# Side-chain replacements in a minibinder against an AbiEi family antitoxin

The target is a type IV toxin-antitoxin system AbiEi family antitoxin domain-containing protein from Actinomycetota.

Target sequence: MAGKIQAQLWDVALDQYGYVTSRDARALDINVVELGKLAHRGQLEKVGHGVYRFPRYPVTQLDPYMLATLWAGGHGVLSHETILDLYELGDVNPAKIHMTIPRGHRLRRRGGELYVIHSADLDADQIGWFEGIPAVTPSTAIEQTIHVTPSHLARQAVHKAHDRGLIDTEARDRFLHQLEAAT

Starting binder sequence: MSEKREVSFLLRYLFLKSKNSSDVDASAEKVISVLKKYNVDKDEFEEFVHAVGENMPRPEIRKKLEEYFQ

Here is the predicted structure of the unmutated complex.
């Protein structure tokens, strides 16, 4: 029943910026061929390898960030400068979307020209959610960028994050000590 | 965003990381930490494992997770 399948996929898309993937279909016990059929009929739009979007779902400025994580095989976590930008913690506006993927997980696909891929293992407590998108915590993003940011800007980012409740006092003090030791 | 999506993402992420880990106990403990954080019971866990599909945990890790639910 195409209508039932479309409704199941729509329920997933509601929390995923209008996107659904082949992995989502398999998790619902839907044959991935059904995604292709829906796309052929214009009910879905194919936007990447195994990634589809409902055309009627409202567009937002965050769509490219969700797409990036799904493009990365569903293991992509927004990170580094992208998180500093999203939380407005510095005067950084990266031209590409930064993501972290697990070590040993290489992507062999086209379409990543707008991404910067960092290969590193993250603990579960370093993974948070920015508007429902997998993203490192602000504390982790500061850790990832502190050595490549000029020290006065890194201090500003640390203080801004603390003042806004994004990191606790212990983390703030640890970062500030780290910055002083590097001088 | 639904807690189901968060748990599903974290379990899939940890199962993928565990494929190359030599420390079965540490890998299982990380998964159990997620299960405790989200208050996941055995039936919910089995649903998530089914949804994860091809990234199922190694047999050694699966045994320790089953022991956790006893």
């Amino acid at each position: 029943m195409a209508g039932k399948i479309q409704a199941q996929l729509w329920d997933v898309a509601l929390d995923q910026y209008g996107y659904v993937t082949s992995r989502d279909a398999r998790a619902l016990d839907i044959n991935v061929v059904e995604l292709g059929k829906l796309a052929h009929r214009g009910q879905l739009e194919k936007v990447g390898h195994g990634v589809y979007r409902f055309p009627r779902y409202p567009v937002t400025q965050l769509d490219p960030y969700m797409l990036a994580t799904l493009w990365a095989g569903g293991h992509g976590v927004l990170s580094h400068e992208t998180i500093l930008d999203l939380y407005e913690l510095g005067d950084v506006n990266p031209a590409k979307i930064h993501m972290t993927i697990p070590r040993g997980h290489r992507l062999r696909r086209r379409g990543g020209e707008l991404y910067v891929i960092h290969s590193a293992d993250l603990d579960a407590d370093q993974i948070g959610w920015f508007e429902g998108i997998p993203a490192v915590t602000p504390s982790t993003a500061i850790e990832q960028t502190i050595h490549v940011t000029p020290s006065h800007l890194a201090r500003q980012a640390v203080h801004k994050a603390h003042d806004r409740g994004l990191i606790d006092t212990e983390a703030r003090d640890r970062f500030l000590h780290q910055l002083e030791a590097a001088t | 965003m639904s807690e189901k999506r968060e748990v599903s993402f974290l379990l899939r992420y940890l199962f993928l990381k565990s494929k190359n880990s030599s420390d079965v106990d540490a890998s299982a403990e990380k998964v159990i930490s997620v299960l405790k954080k989200y208050n996941v019971d055995k039936d919910e866990f089995e649903e998530f494992v089914h949804a994860v599909g091809e990234n199922m945990p190694r047999p050694e890790i699966r045994k320790k997770l089953e022991e956790y639910f006893q």

All structures and binding changes described here were predicted by computation, and none was measured in the laboratory.

## Round 1: Tyr13Trp

Tyr13Trp, in the binder's first helix, was predicted to be neutral, and the starting design remained the reference. Tyrosine lay against target Pro102, Leu122 and Ile127 and hydrogen-bonded to the Leu122 backbone. Tryptophan kept these interactions and also reached target His75, Val77 and Ile101. The site accommodated the larger ring, but the extra contact brought no clear gain.

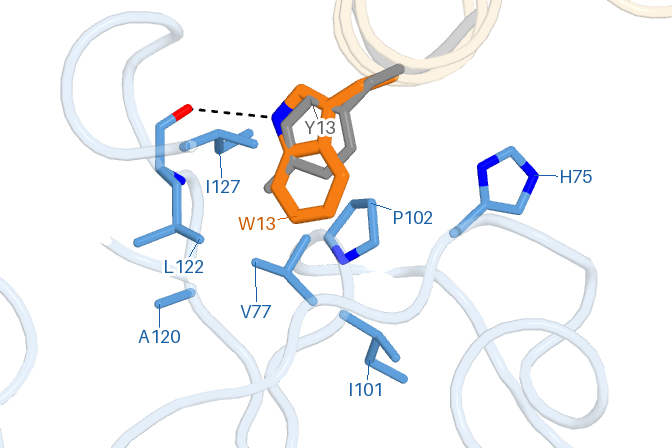
Tyr13Trp near target Val77, Pro102, Leu122 and Ile127, with the old side chain gray, the new one orange and target residues blue. Throughout, dashed lines are the polar contacts of just the one model drawn; the text follows the consensus of the predictions, so the two can differ.

## Round 2: Glu6Ile

Glu6Ile, also in helix 1, scored below the reference. Glutamate had rested against target Trp129, whereas the variant could not be placed reliably on the target. Isoleucine branches close to the backbone and may fit against that ring less well than a longer, flexible side chain.

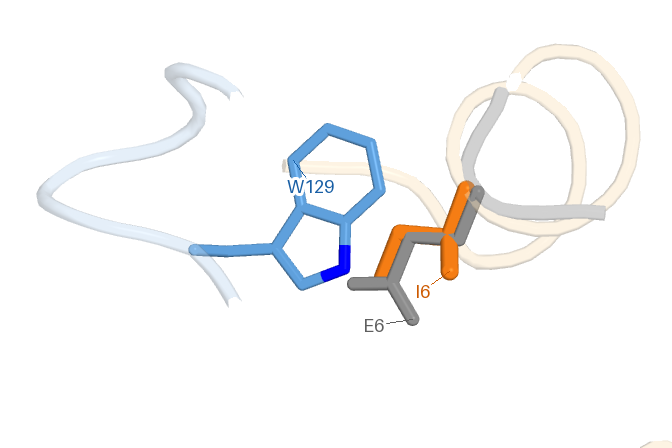
Glu6Ile beside target Trp129.

## Round 3: Glu54Asp

Glu54Asp had a neutral predicted effect and was not kept. This binder loop position made no consistent contact with the target in either form, so shortening the side chain while preserving its charge had little to disturb.

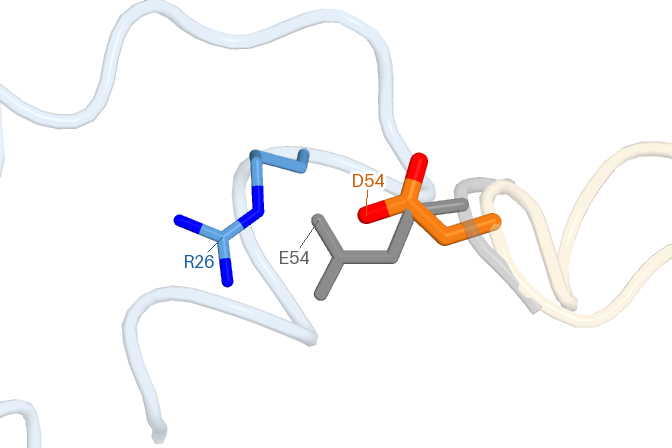
Glu54Asp with target Arg26.

## Round 4: Lys17Trp

Lys17Trp was predicted to be deleterious. The helix 1 lysine had lain against target Asp121 and hydrogen-bonded to the backbone of target Leu122. Tryptophan still touched Asp121 and formed a hydrogen bond with it, but lost the bond to Leu122. A bulky, rigid ring may have been awkward beside this target loop.

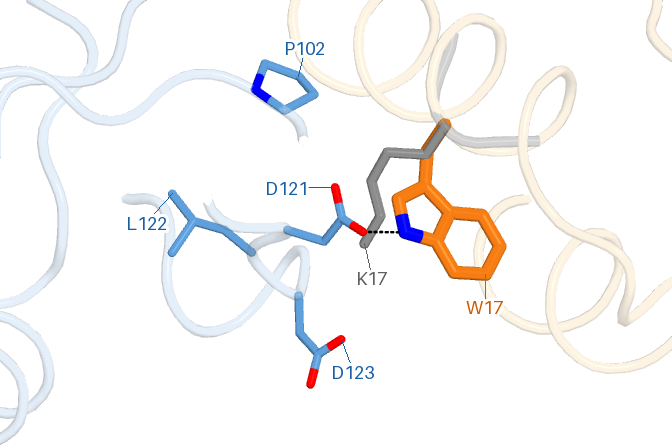
Lys17Trp near target Asp121, Leu122 and Asp123.

## Round 5: Arg5Gly

Arg5Gly scored above the reference and took its place. Arginine, early in helix 1, had contacted target Gln16 and hydrogen-bonded both to it and to the backbone of target Gly132. Glycine only grazed target Asp15, but binder Ser2 gained hydrogen bonds to Asp15 through its backbone and side chain. Removing the long side chain may have let the binder's N-terminus settle against the target, outweighing the lost bonds.

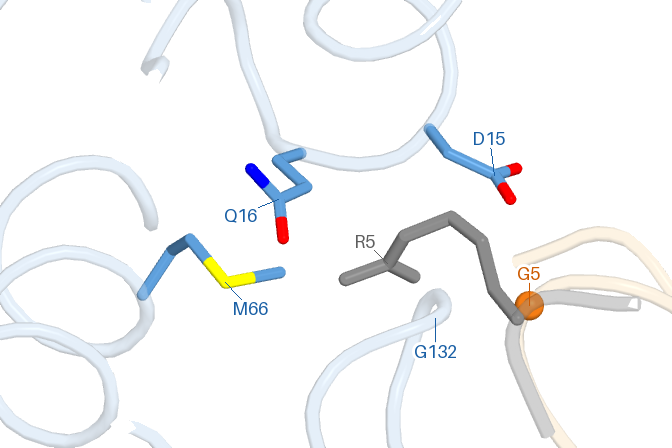
Arg5Gly near target Asp15, Gln16 and Gly132.

## Round 6: Glu6Ile, Arg12Lys, Leu16Asn and Asn55His

Together, Glu6Ile, Arg12Lys, Leu16Asn and Asn55His scored far below the reference, and no dependable binding mode emerged. In the reference, binder Glu6 touched and hydrogen-bonded to target Trp129, and binder Leu16 lay against target His75 and His105. Binder Arg12 and the loop residue Asn55 made only marginal contacts, including with target His75.

Glu6Ile had already been unfavorable alone, and a polar asparagine may have been a poor substitute for leucine against the histidine rings. The share due to each replacement could not be separated.

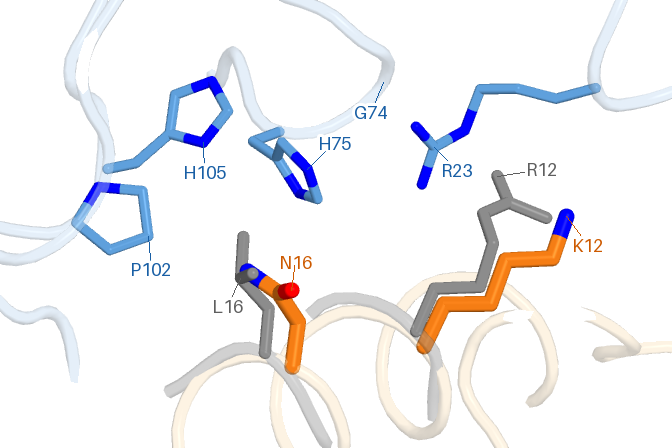
Leu16Asn and Arg12Lys near target Arg23, His75, Pro102 and His105.

## Round 7: Glu6Gln, Tyr13Trp, Lys19Glu and Ala51Ile

The combination of Glu6Gln, Tyr13Trp, Lys19Glu and Ala51Ile was predicted to be beneficial, and all four entered the reference. Binder Gln6 preserved the packing and hydrogen bond with target Trp129. Binder Trp13 retained the tyrosine's interactions and extended to target His75, Val77, Thr100 and Ile101. In helix 3, Ile51 rested against target Ala27, which alanine had scarcely reached. Binder position 19 had no persistent contact before or after.

Added nonpolar contact is a plausible explanation, but no single replacement could be credited, and Tyr13Trp alone had been neutral in the starting design.

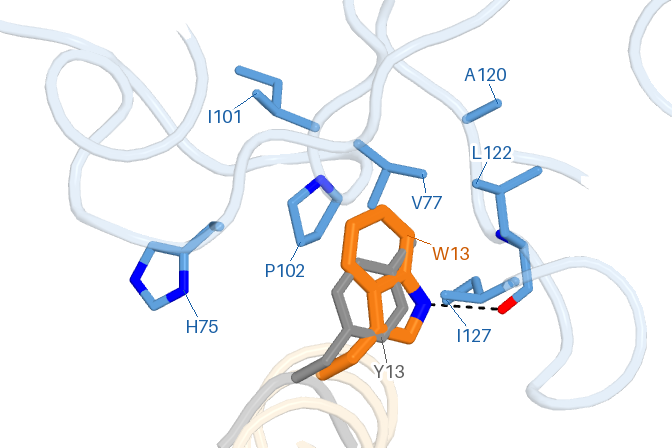
Tyr13Trp among target His75, Val77, Ile101, Pro102, Leu122 and Ile127.

## Round 8: Arg12Asp, Leu14Asp, Lys17Arg and Asn20Met

For Arg12Asp, Leu14Asp, Lys17Arg and Asn20Met, the joint predicted effect was strongly negative, and the variant's position on the target was uncertain. Binder Arg12 had been close to the like-charged target Arg23, while binder Leu14 and Asn20 had brushed target Ala124 and Arg103, respectively. Binder Lys17 had contacted target Asp121 and Leu122 and formed a salt bridge with target Asp123.

Aspartate at position 12 might have relieved repulsion, but any such benefit was not apparent. Two new aspartates could have destabilized helix 1, since this residue is a poor helix former, although the cause was not isolated.

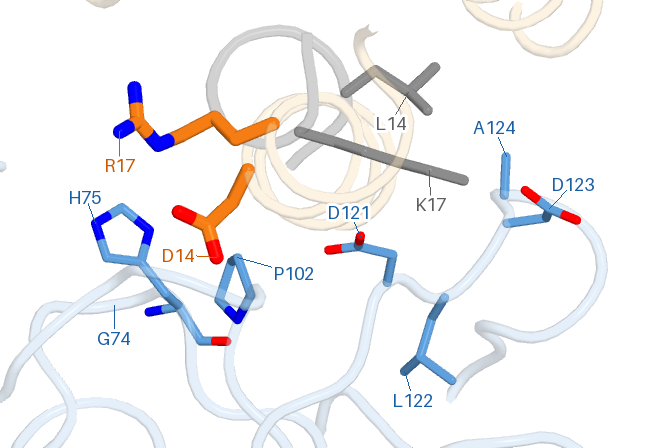
Lys17Arg and Leu14Asp near target Asp121, Asp123 and Ala124, with the variant laid onto the earlier design's pose.

## Round 9: Val24Ser

Val24Ser, in binder helix 2, scored level with the reference and was not retained. Neither valine nor serine engaged the target consistently, which probably explains the tolerance for a polar residue here.

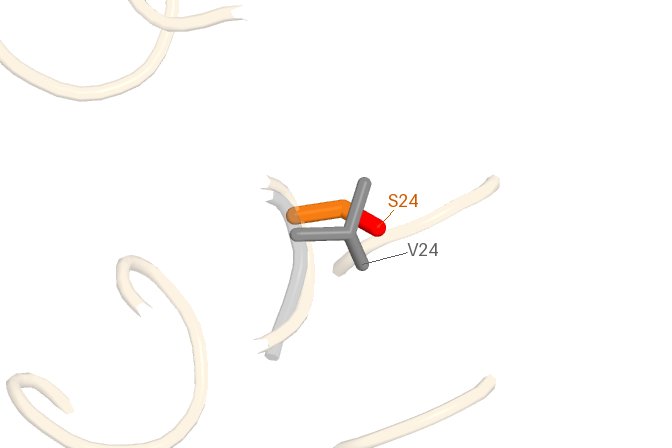
Val24Ser, with no target residue close enough to be drawn.

## Round 10: Glu54Lys

The predicted effect of Glu54Lys was negative. Although it had no regular partner in round 3, binder Glu54 formed a salt bridge with target Arg23 in the current reference. Lysine lost that bridge and found no stable substitute. Together with the tolerance for aspartate, this suggested that the loop does better with a negative charge near the arginine.

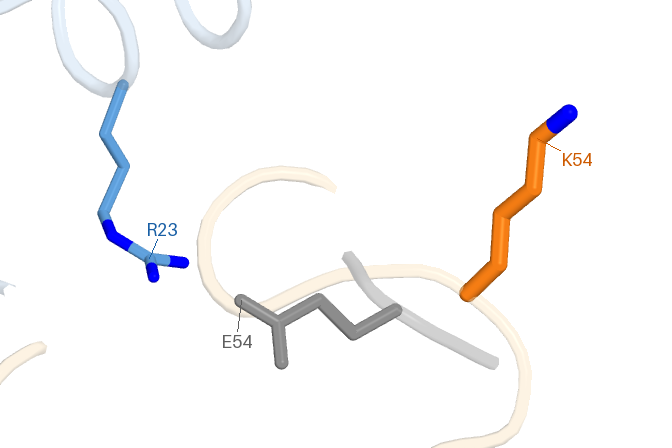
Glu54Lys with target Arg23.

## Round 11: Met1Phe, Phe9His, Leu14Phe and Ile51Val

Met1Phe, Phe9His, Leu14Phe and Ile51Val were together predicted to be strongly deleterious, leaving no reliable model of the complex. In the reference, binder Met1 lay against target Asp15, Trp129, Gly132 and Pro134, and binder Phe9 against target His75, Val77, Trp129 and Pro134. Binder Ile51 met target Ala27, while binder Leu14 only skimmed target Ala124. A more polar ring at position 9 may have suited its largely hydrophobic surroundings poorly, but the other replacements could also have contributed.

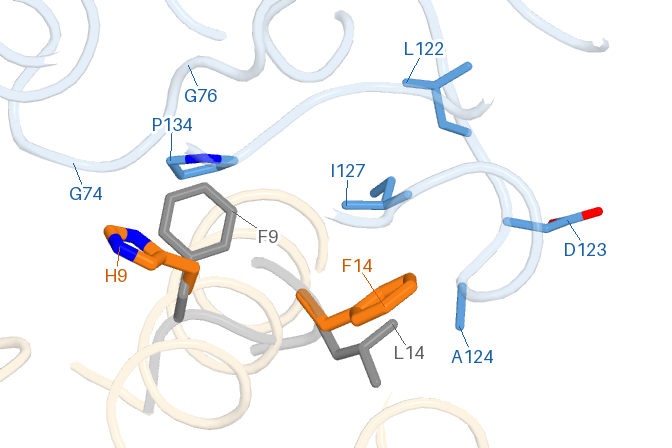
Phe9His and Leu14Phe near target Gly74, Ala124, Ile127 and Pro134.

## Round 12: Asn20Trp

Asn20Trp scored far below the reference. At this helix 1 position, both side chains made only glancing contact with target Arg103. Farther away, binder Ser2 lost a hydrogen bond to target Asp15, while binder Met1 gained backbone hydrogen bonds with target Asp15 and Gly132. These changes did not explain so large a drop.

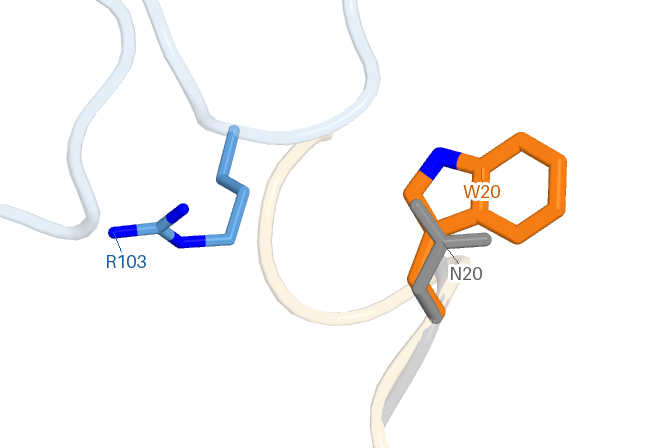
Asn20Trp beside target Arg103.

## Round 13: Lys17Val

Lys17Val was predicted to be strongly beneficial, and the variant became the reference. Valine kept the contact with target Asp121 but gave up the lysine's hydrogen bond to the target Leu122 backbone and its salt bridge with target Asp123. Meanwhile, binder Arg12 gained hydrogen bonds to target His75 and the backbone of target Gly73.

Tryptophan had also lost the Leu122 bond, with the opposite outcome, so side-chain size seemed more important than that bond. A compact residue may have allowed helix 1 to seat better. Exposed salt bridges often contribute little, because water competes for both charges.

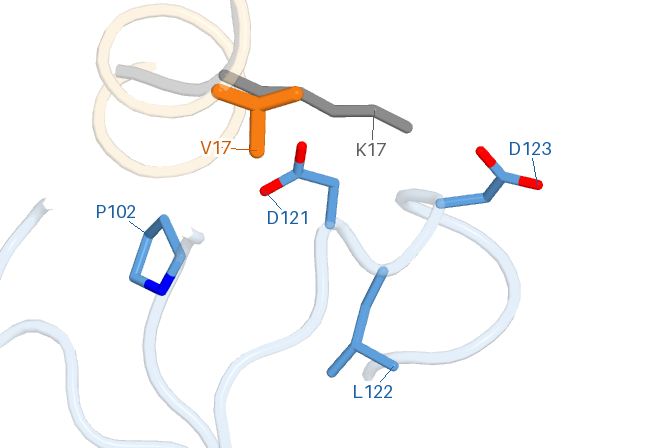
Lys17Val near target Pro102, Asp121, Leu122 and Asp123.

## Round 14: Leu10Glu

Leu10Glu had a strongly negative predicted effect. The helix 1 leucine had nestled against target Ala124, Ile127 and Trp129, whereas glutamate made only faint contact with Ala124 and Trp129. Binder Met1 also lost its contact with target Pro134, and binder Ser2 its backbone hydrogen bond to target Asp15. A carboxylate is costly to remove from water, which probably made it a poor match for this hydrophobic patch.

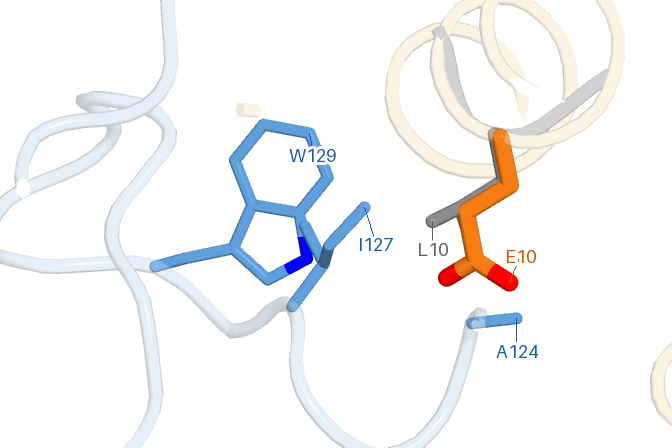
Leu10Glu with target Ala124, Ile127 and Trp129.

## Round 15: Leu10Ala, Val17Ile, Glu19Ile and Val34Ala

The variant carrying Leu10Ala, Val17Ile, Glu19Ile and Val34Ala scored far below the reference and could not be positioned with confidence. Alanine was probably too short to reproduce the packing of binder Leu10 against target Ala124, Ile127 and Trp129. Binder Val17 had contacted target Asp121, while Glu19 and the helix 2 residue Val34 had been just within reach of target His105 and Ala124, respectively. Lost packing at position 10 would agree with round 14, but was not tested separately.

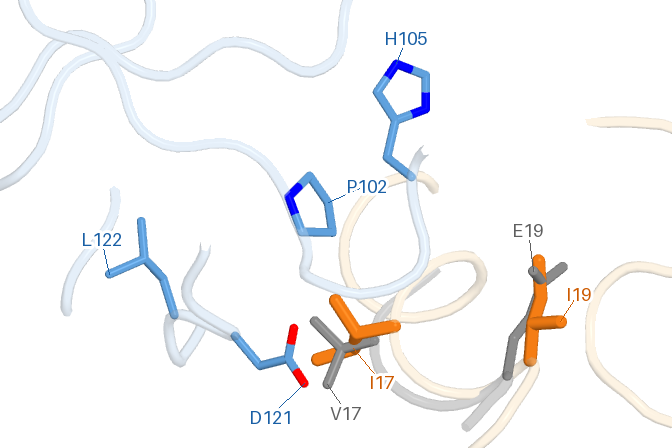
Val17Ile and Glu19Ile near target Pro102, His105 and Asp121.

## Round 16: Phe9Asn

Phe9Asn was predicted to be strongly deleterious. Phenylalanine, in helix 1, had covered target His75, Val77 and Pro134. Asparagine touched target Trp129 and Pro134 but no longer packed against His75 or Val77. Binder Ser2 lost its hydrogen bonds to target Asp15, and binder Arg12 its bond to the target Gly73 backbone, although binder Val17 gained contact with target Pro102. The large nonpolar ring appeared both to fill its own site and to steady the helix.

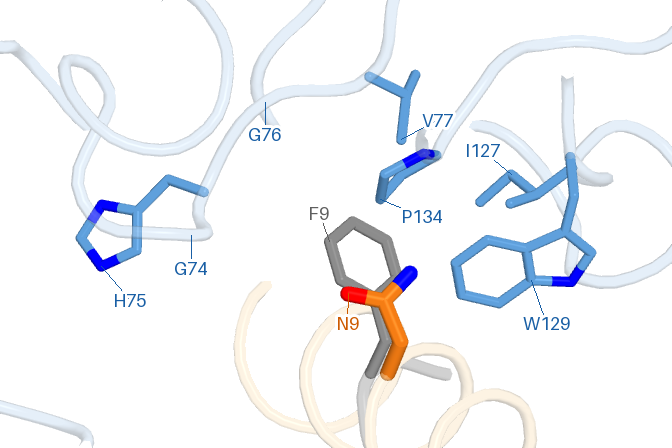
Phe9Asn among target His75, Val77, Trp129 and Pro134.

## Round 17: Gln6Met

Gln6Met was predicted to be neutral, so glutamine stayed. Both binder residues lay against target Trp129, and the loss of binder Ser2's backbone hydrogen bond to target Asp15 carried no evident cost. Glutamate, glutamine and methionine had all been accommodated here, unlike isoleucine, suggesting that a long, flexible shape mattered more than polarity.

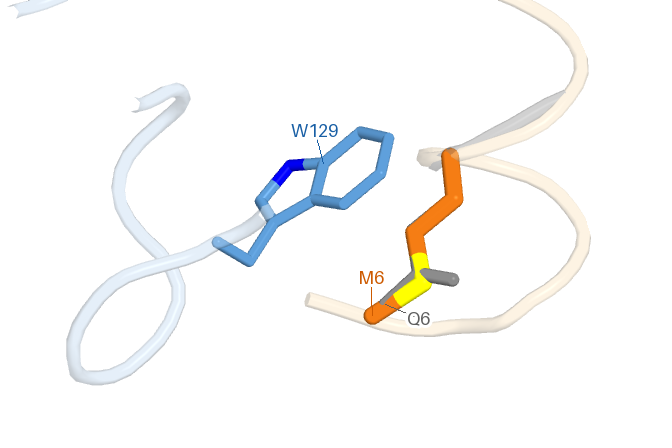
Gln6Met beside target Trp129.

## Round 18: Gln6Leu, Leu10Gln, Leu16Ala and Lys30Phe

Combining Gln6Leu, Leu10Gln, Leu16Ala and Lys30Phe had a strongly negative predicted effect and left the binding mode unresolved. Binder Gln6 had met target Trp129, and binder Leu10 the patch around target Ile127. Binder Leu16 had lain against target His75, Pro102 and His105, with a backbone hydrogen bond to His105. In helix 2, Lys30 had formed a salt bridge with target Asp123. Weaker hydrophobic packing at positions 10 and 16 and removal of that charge were all plausible causes, but could not be distinguished.

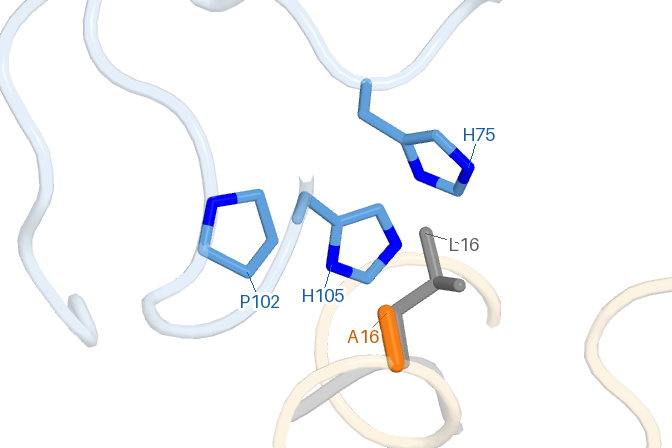
Leu16Ala with target His75, Pro102 and His105.

## The resulting design

The best design came from round 13 and carried Arg5Gly, Glu6Gln, Tyr13Trp, Lys17Val, Lys19Glu and Ala51Ile. It scored far above the starting design, and its interface was predicted with confidence.

Final binder sequence: MSEKGQVSFLLRWLFLVSENSSDVDASAEKVISVLKKYNVDKDEFEEFVHIVGENMPRPEIRKKLEEYFQ

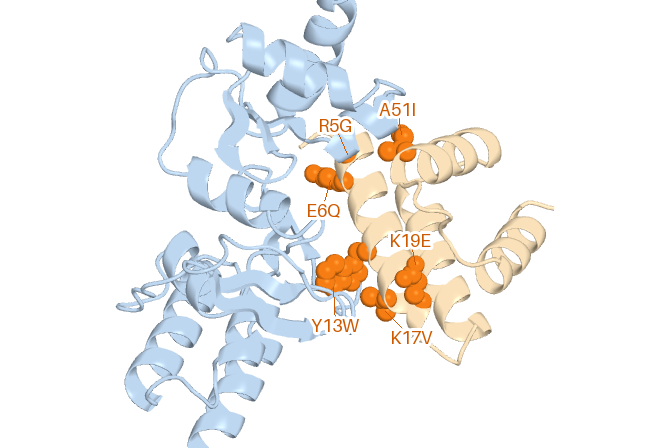
The final complex, with the target pale blue, the binder pale orange and side chains that differ from the start shown as orange spheres.

## What the predictions favor for this target

The predictions favor a hydrophobic face on binder helix 1. Position 9 suits a large nonpolar ring against target His75, Val77 and Pro134, and position 10 suits leucine against target Ala124, Ile127 and Trp129. Position 13 accepts tyrosine or tryptophan, either of which packs near target Pro102 and hydrogen-bonds to the target Leu122 backbone. Binder Leu16 extends this face to target His105, although it was never replaced alone.

At the edges, the models favor glycine at binder position 5, with Ser2 bonding to target Asp15, and compact valine at position 17 beside target Asp121. Position 6 suits a long, flexible side chain against target Trp129, and position 54 an acidic one near target Arg23. The best model also has hydrogen bonds from binder Arg12 to target Gly73 and His75 and from binder His50 to target Asp29, plus a salt bridge between binder Lys30 and target Asp123, none of which was tested in isolation.

The predictions argue against a small polar residue at binder position 9, an acidic one at 10, isoleucine at 6, tryptophan at 17 or 20, and a positive charge at 54.